Student: The target is an acyl carrier protein from Streptomycetaceae: MNDVYDRLVGLLTRGFGIEPDEVSTETTFNELEMDSLALVELGLAAQDEFGVKIEDDDIRSSDSIGQAAEAIAAKAVSIG
The starting antibody Fv, numbered sequentially along each chain, is: VH: QVQLVQSGAEVKKPGASVKVSCKASGYLSSPAKIHWVRQAPGQRLEWMGWIRLFLPVIRYSQKFQDRVTITRDTSTTTAYMELSSLRSEDTAVYYCALVIYRLFVPLKEIWGQGTMVTVSS VL: DIVMTQSPDSLAVSLGERATINCKSSQSLLDKYSKKNRLAWYQQKPGQPPNLLIYWASTRASGVPDRFSGSGSGTDFTLTISSLQAEDVAVYYCHQWLSGSGTFGGGTKVEIK

Modelled complex:
Amino acid sequence: MNDVYDRLVGLLTRGFGIEPDEVSTETTFNELEMDSLALVELGLAAQDEFGVKIEDDDIRSSDSIGQAAEAIAAKAVSIG
Amino acid sequence: QVQLVQSGAEVKKPGASVKVSCKASGYLSSPAKIHWVRQAPGQRLEWMGWIRLFLPVIRYSQKFQDRVTITRDTSTTTAYMELSSLRSEDTAVYYCALVIYRLFVPLKEIWGQGTMVTVSS
Amino acid sequence: DIVMTQSPDSLAVSLGERATINCKSSQSLLDKYSKKNRLAWYQQKPGQPPNLLIYWASTRASGVPDRFSGSGSGTDFTLTISSLQAEDVAVYYCHQWLSGSGTFGGGTKVEIK
């Protein structure tokens, strides 16, 4: 859980300049002003980072970073 | 293309304040963050702080936090840096900068043209 | 604040030869979230704003020629110009940007011998 969250925050930093101290598990992607292209790019990066298939609705603007981390973690277990 | 345009040069007396503006023009496709950096003549660069243009997030350098106030106007996409209690050693060129992030291309950094602030009695 | 120490203060290199600039930080720049080092290199020519060369210690910014490379990790970092060109005459700065602070090194002036 925390590892997936940390790595997802790492993608946000590398790809969008979002610093770890700006966010928490409760922060939504809406609150970060990420547009639809940014969310598509984040999904592709998460797919590569975590080795799971990320569908269009797996990371939504209304989701929190924590919710996205939980969804990614659940996919990794089901593949396993 | 994104461009940063800064306000013009200023001459101030010790003890005064100066407020420098930095207007971003063009499409900001990622969360916009404006950095403020200064450089006194012949000296190293000094980072002063940053602000997000569209979110209420500000970070200050420990060195400057007592005298610098960074603000923004979201309707004009403009950041401001105000330095108070000016001293002669505050004579410098003040820059704003913005980083354009994208995961699949090397990042690009955009700098304003610089604003010379001269503090003299 | 994290102290950044550059060496040498100045460097004279013949055209086409290798230039090497070192930067040490007072603490590790490794970011636990990205697992990359939060170190950048800048080039600055007289009368111009700084120009980003390298970020995340080793990644070239957009438009930066291949002769510029960054290396190192933790507290020790190096900028290498593999074959110095006339347009590379400038002052070079390292910059740490670990969350909550940002400081520059003292600079290294590179000149043609």

Tutor: The structures and binding effects we discuss, however plausible, are computed rather than measured.

Student: Would you expect heavy-chain Phe54His with light-chain Lys32Thr and Ser34Tyr to loosen the binder's hold?

Tutor: Yes, the predicted hold loosens greatly. In CDR-L1, Tyr34 trades serine's contact with target Arg14 for Gly10 and Thr13, while Thr32 loses touch with the target. His54, in CDR-H2, leans more on target Glu33, but heavy-chain Lys33 loses its salt bridge to target Glu19, which may outweigh the gains. The start remains the running best.

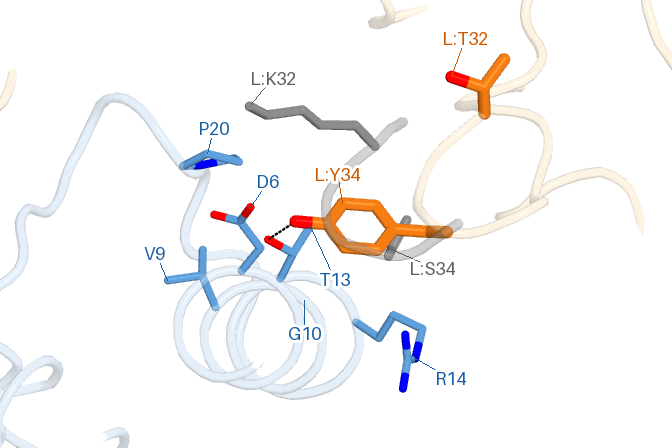
Light-chain Ser34Tyr and Lys32Thr near target Asp6, Gly10, Thr13 and Arg14, with old side chains gray, new ones orange and target residues blue. Each close-up shows one of several predicted models, with close polar atoms joined by dashes; a bond that most other predictions lack is treated as absent in the text.

Student: With heavy-chain Ser29Asn and Arg59Asn plus light-chain Tyr33Arg, would you call the binder stronger or weaker?

Tutor: Weaker, by prediction, so we keep the start. Neutral Asn59 cannot make the CDR-H2 arginine's salt bridge to target Asp21. Light-chain Tyr33 lies against target Asp6, Val9 and Pro20, whereas arginine keeps only Pro20. Either loss could matter; position 29 only grazes the target with either residue.

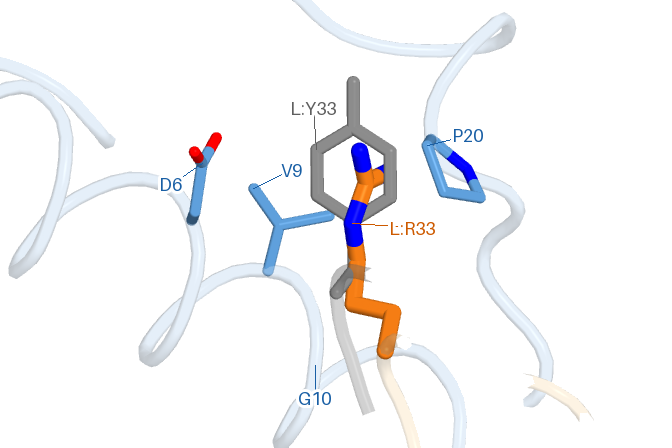
Light-chain Tyr33Arg beside target Asp6, Val9 and Pro20.

Student: How would binding shift with heavy-chain Arg52Asp and light-chain Tyr33Lys and Arg38Ile?

Tutor: It would likely weaken sharply, and the start stays. The salt bridges from Arg52 to target Glu22 and from Arg38 to target Glu19 vanish. The binder docks differently, with Lys33 at target Ser36 and Leu39, and Asp52 near the like-charged target Glu41. Removing positive charge probably suits this acidic surface poorly.

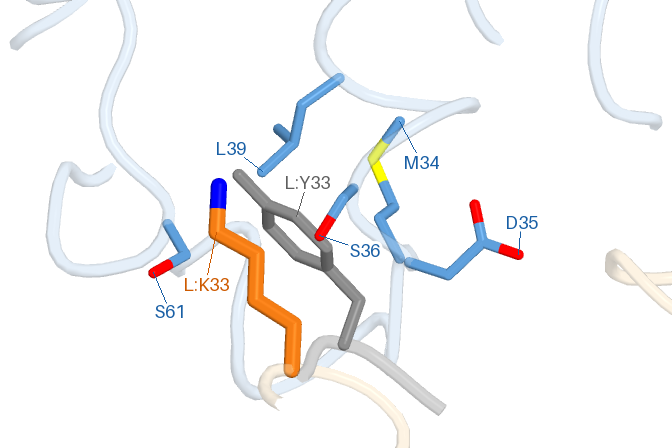
Light-chain Tyr33Lys near target Ser36 and Leu39, with the old binder laid onto the new pose.

Student: Suppose we had heavy-chain Leu103Ile with light-chain Asp31Asn and Ser34Asn. Would it be a poorer binder?

Tutor: Yes, a far poorer one in the prediction, so none is kept. In CDR-H3, Ile103 meets target Gly15, Phe16, Glu41 and Ala45 just as leucine does. Position 31 has no lasting contact either way, and Asn34 shifts from target Arg14 to Gly10. These small changes hardly explain the drop.

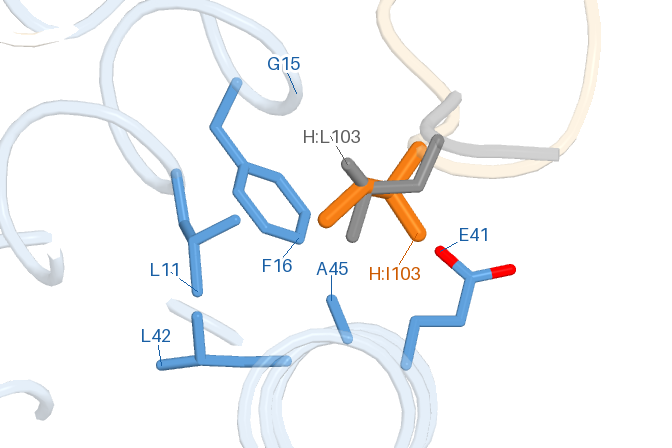
Heavy-chain Leu103Ile among target Gly15, Phe16, Glu41 and Ala45.

Student: Is binding preserved in the variant with heavy-chain Ala32Ser and Leu103Ile?

Tutor: Preserved and improved, as modelled, making this the running best. Ile103 again fills leucine's largely nonpolar site, and position 32 in CDR-H1 stays off the target, so the contacts don't explain the gain. Isoleucine can evidently be accommodated, which casts suspicion on the previous step's light-chain edits.

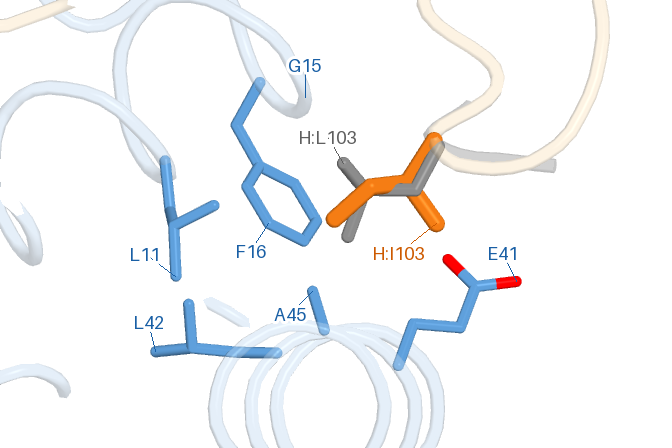
Heavy-chain Leu103Ile beside target Gly15, Phe16, Glu41 and Ala45.

Student: True or false: light-chain Ser34Met and Gly100Asn would boost affinity.

Tutor: False; predicted affinity goes down, and both are dropped. Met34 adds target Gly10 to serine's Arg14 contact, but light-chain Trp56 loses Arg14. In CDR-L3, Asn100 gives up glycine's faint touch on target Glu19. The larger side chains may fit less comfortably.

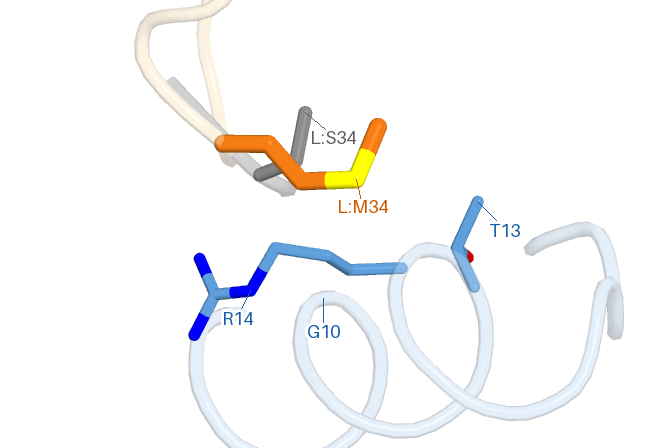
Light-chain Ser34Met beside target Gly10, Thr13 and Arg14.

Student: Would you expect heavy-chain Arg59Tyr with light-chain Asp31Ile, Trp56Glu and Ser99Arg to loosen the hold?

Tutor: Yes, it is predicted to loosen greatly, so the running best stands. Tyr59 reduces the salt bridge with target Asp21 to a hydrogen bond, though Arg99 supplies a replacement bridge. Ile31 loses a marginal contact with target Pro20. In CDR-L2, Trp56 covers target Thr13 and Arg14, while glutamate only skims Arg14. Favorable charge may not make up for that broad ring.

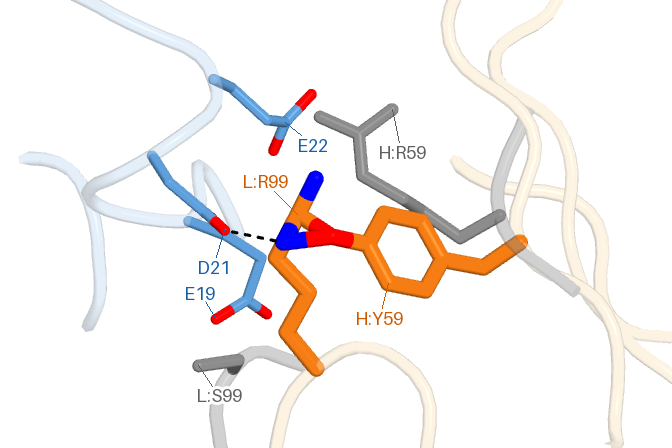
Light-chain Ser99Arg and heavy-chain Arg59Tyr around target Glu19, Asp21 and Glu22.

Student: Stronger or weaker with heavy-chain Arg102Lys and light-chain Arg38Ile, Trp56Ile and Gly100Met?

Tutor: Much weaker, by prediction, and we discard them. No reliable docking emerges, so the new contacts are unknown. Arg102 and Gly100 only brush the target in the running best, but Arg38 pairs with target Glu19 and Trp56 covers Thr13 and Arg14, making those plausible losses.

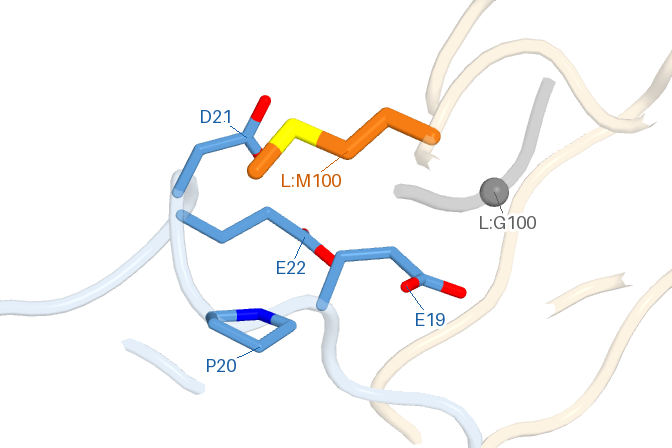
Light-chain Gly100Met near target Glu19 and Pro20, with the variant laid onto the earlier design's pose.

Student: How would binding shift with heavy-chain Val57Thr and Arg102Gly plus light-chain Ser34Thr and Lys36Glu?

Tutor: It would probably strengthen, and this becomes the running best. Lys36 puts positive charge beside target Arg14; glutamate turns that repulsion into a salt bridge. Thr34 keeps Arg14 and adds target Gly10 and Thr13. Thr57 retains valine's shape against target Glu22 and adds a hydrogen bond. Position 102 remains marginal. Several changes look helpful, but none is tested alone.

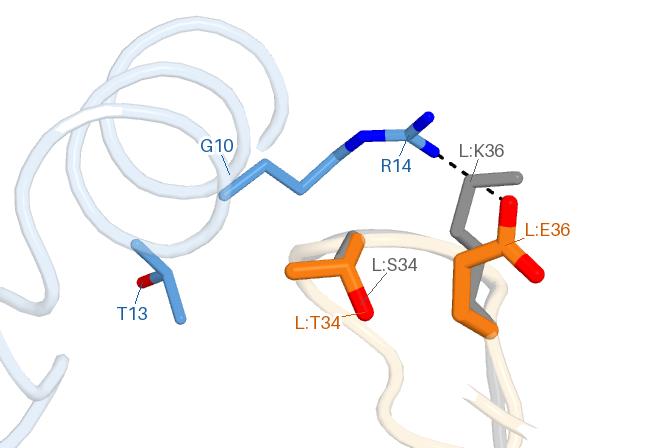
Light-chain Ser34Thr and Lys36Glu beside target Gly10, Thr13 and Arg14.

Student: Suppose we add heavy-chain Arg52His and Phe54Asn with light-chain Tyr33Phe. Would the binder be poorer?

Tutor: No, a better one is predicted, and all three join the running best. Phe33 keeps tyrosine's contacts with target Asp6, Val9 and Pro20, so the hydroxyl seems dispensable. His52 gives up the salt bridge to target Glu22 and hydrogen-bonds to the backbone of Phe16 instead of Gly17. Position 54 stays peripheral. Heavy-chain Leu55 gains target Ile18 and Phe104 regains Ala45, perhaps reflecting a closer fit.

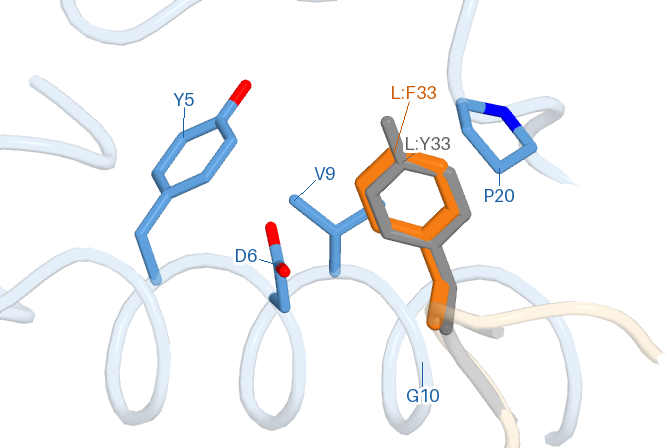
Light-chain Tyr33Phe against target Asp6, Val9 and Pro20.

Student: Is binding preserved with heavy-chain Tyr101Leu and Phe104Ile plus light-chain Thr34Tyr and Lys35Arg?

Tutor: No, the computed binding is greatly reduced, so nothing carries forward. In CDR-H3, Tyr101 spans target Gly15, Phe16 and Gly17, but leucine reaches only Phe16. Phe104 rests on target Leu44 and Ala45, while isoleucine scarcely reaches Leu44. Tyr34 loses a backbone hydrogen bond to target Arg14. Arg35 keeps the bridge to target Asp3 but approaches the like-charged Arg7. Lost aromatic coverage is one likely cost.

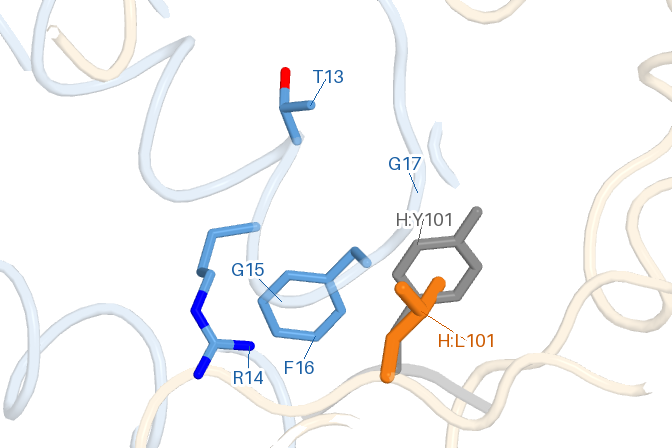
Heavy-chain Tyr101Leu over target Gly15, Phe16 and Gly17.

Student: True or false: heavy-chain Arg59Met and Tyr101Arg with light-chain Phe33Leu would boost affinity.

Tutor: False; predicted affinity falls steeply, and the running best stays. Arg101 and Leu33 keep their predecessors' partners, with Leu33 adding target Gly10. But uncharged Met59 forfeits the salt bridges to target Asp21 and Glu22, and heavy-chain Lys33 switches from target Glu19 to Glu22. The disturbed charge pairing may be responsible.

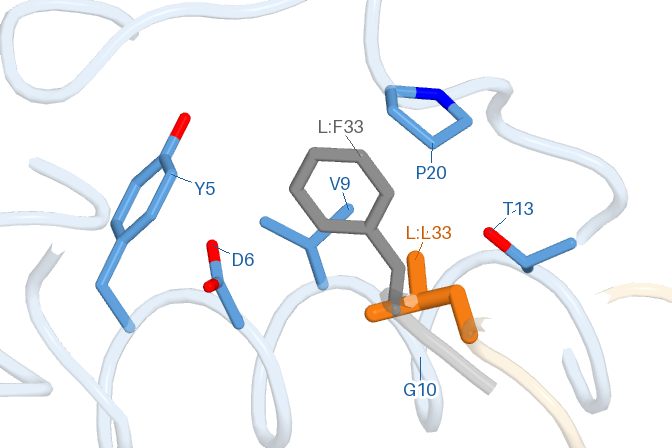
Light-chain Phe33Leu beside target Asp6, Val9, Gly10 and Pro20.

Student: Would you expect heavy-chain Leu55Ile, Tyr101Arg and Gly102Ala with light-chain Thr34Ala to loosen the hold?

Tutor: Yes, severely in the model, so these are dropped. Ile55 keeps target Leu32 but loses Ile18 and Glu33. Ala34 keeps its backbone bond to target Arg14 but loses Gly10 and Thr13. Ala102 stays marginal. Arg101 again reaches tyrosine's partners, though a flexible, charged chain may cover exposed glycines less well than a flat ring.

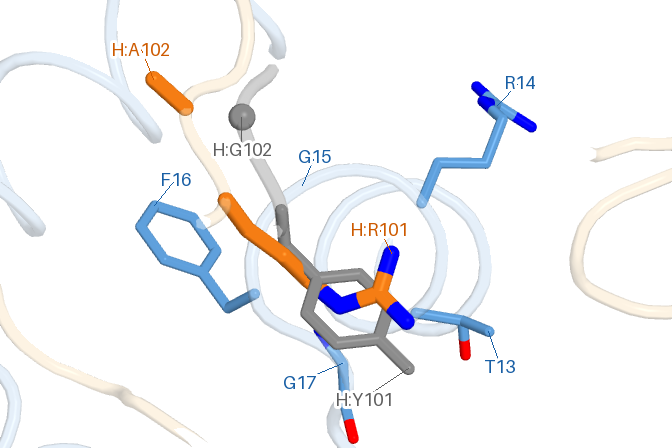
Heavy-chain Tyr101Arg and Gly102Ala near target Arg14, Gly15, Phe16 and Gly17.

Student: Stronger or weaker with heavy-chain Thr57Ile and Phe104Lys plus light-chain Phe33Arg and Gly100Pro?

Tutor: Far weaker, as predicted, leaving the running best in place. The binder adopts another orientation. Ile57 moves from target Glu22 to Glu41, Leu44 and Ala45; Lys104 leaves Leu44 and Ala45; Arg33 moves to Leu39 and Ser61. Pro100 loses glycine's backbone hydrogen bond to target Glu19, and proline has no amide hydrogen to donate. Charges replacing rings on largely nonpolar patches may also destabilize the original fit.

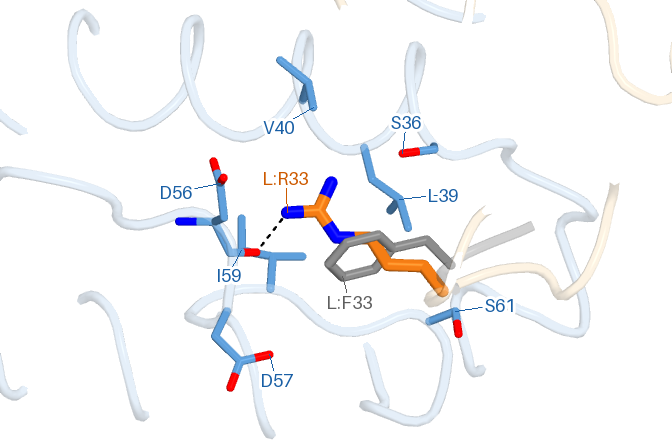
Light-chain Phe33Arg near target Leu39 and Ser61, with the old binder laid onto the new pose.

Student: How would binding shift with heavy-chain Tyr101Leu and light-chain Thr34Gln and Arg38Asn?

Tutor: It would likely weaken, so we keep the running best. Leu101 again reaches only target Phe16. Gln34 retains target Gly10 and Thr13 but loses the backbone bond to Arg14, and short, neutral Asn38 cannot pair with target Glu19. Any of these could contribute.

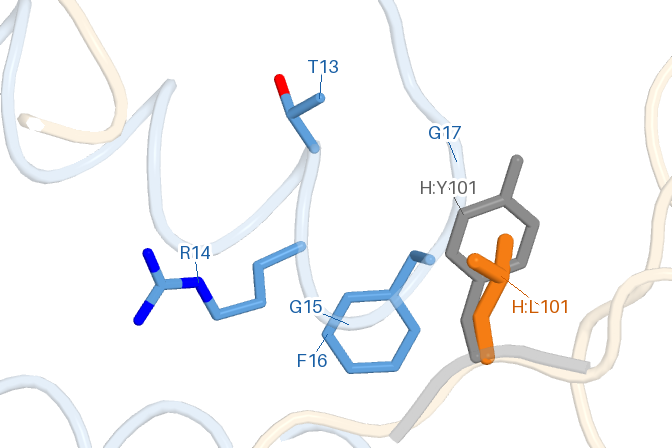
Heavy-chain Tyr101Leu beside target Gly15, Phe16 and Gly17.

Student: Which design is best overall?

Tutor: The one from step ten, predicted to bind far better than the start. It carries heavy-chain Ala32Ser, Arg52His, Phe54Asn, Val57Thr, Arg102Gly and Leu103Ile, and light-chain Tyr33Phe, Ser34Thr and Lys36Glu: VH: QVQLVQSGAEVKKPGASVKVSCKASGYLSSPSKIHWVRQAPGQRLEWMGWIHLNLPTIRYSQKFQDRVTITRDTSTTTAYMELSSLRSEDTAVYYCALVIYGIFVPLKEIWGQGTMVTVSS VL: DIVMTQSPDSLAVSLGERATINCKSSQSLLDKFTKENRLAWYQQKPGQPPNLLIYWASTRASGVPDRFSGSGSGTDFTLTISSLQAEDVAVYYCHQWLSGSGTFGGGTKVEIK

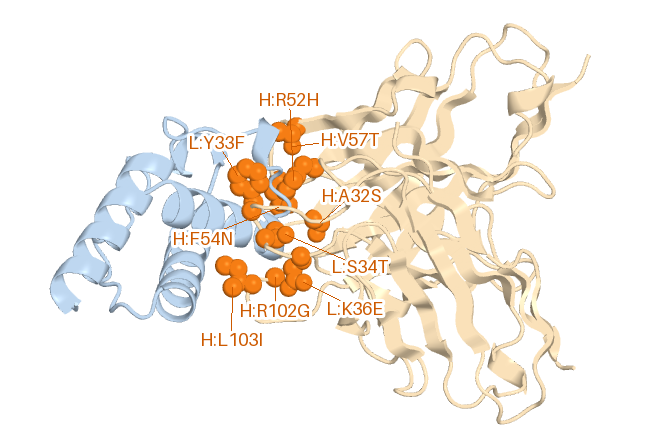
The whole final complex, with the target pale blue, the binder pale orange and side chains that differ from the start as orange spheres.

Student: What does this target want from a binder?

Tutor: Since edits always come in groups, preferences at single positions are inferences. The predictions favor positive charges facing its acidic residues: heavy-chain Lys33 and light-chain Arg38 at target Glu19, heavy-chain Arg59 at Asp21 and Glu22, and light-chain Lys35 at Asp3.

They favor aromatic rings at heavy-chain 101 over target Gly15 to Gly17, heavy-chain 104 against Leu44 and Ala45, light-chain 33 against Val9 and Pro20, and light-chain 56 against Arg14. Branched nonpolar side chains suit the remaining patches: heavy-chain Ile103 by target Phe16 and Ala45, and Leu55 by Ile18 and Leu32. Compact residues do well at light-chain Thr34 and Gly100 and heavy-chain Thr57, and heavy-chain His52 offers a hydrogen bond to the target's backbone.

They disfavor neutralizing light-chain Arg38 or heavy-chain Arg59, replacing those rings with charged or aliphatic side chains, and adding bulk at light-chain 34 or 100. Positive charge beside target Arg14 also seems best avoided, although light-chain Glu36's salt bridge there does not persist in the final model.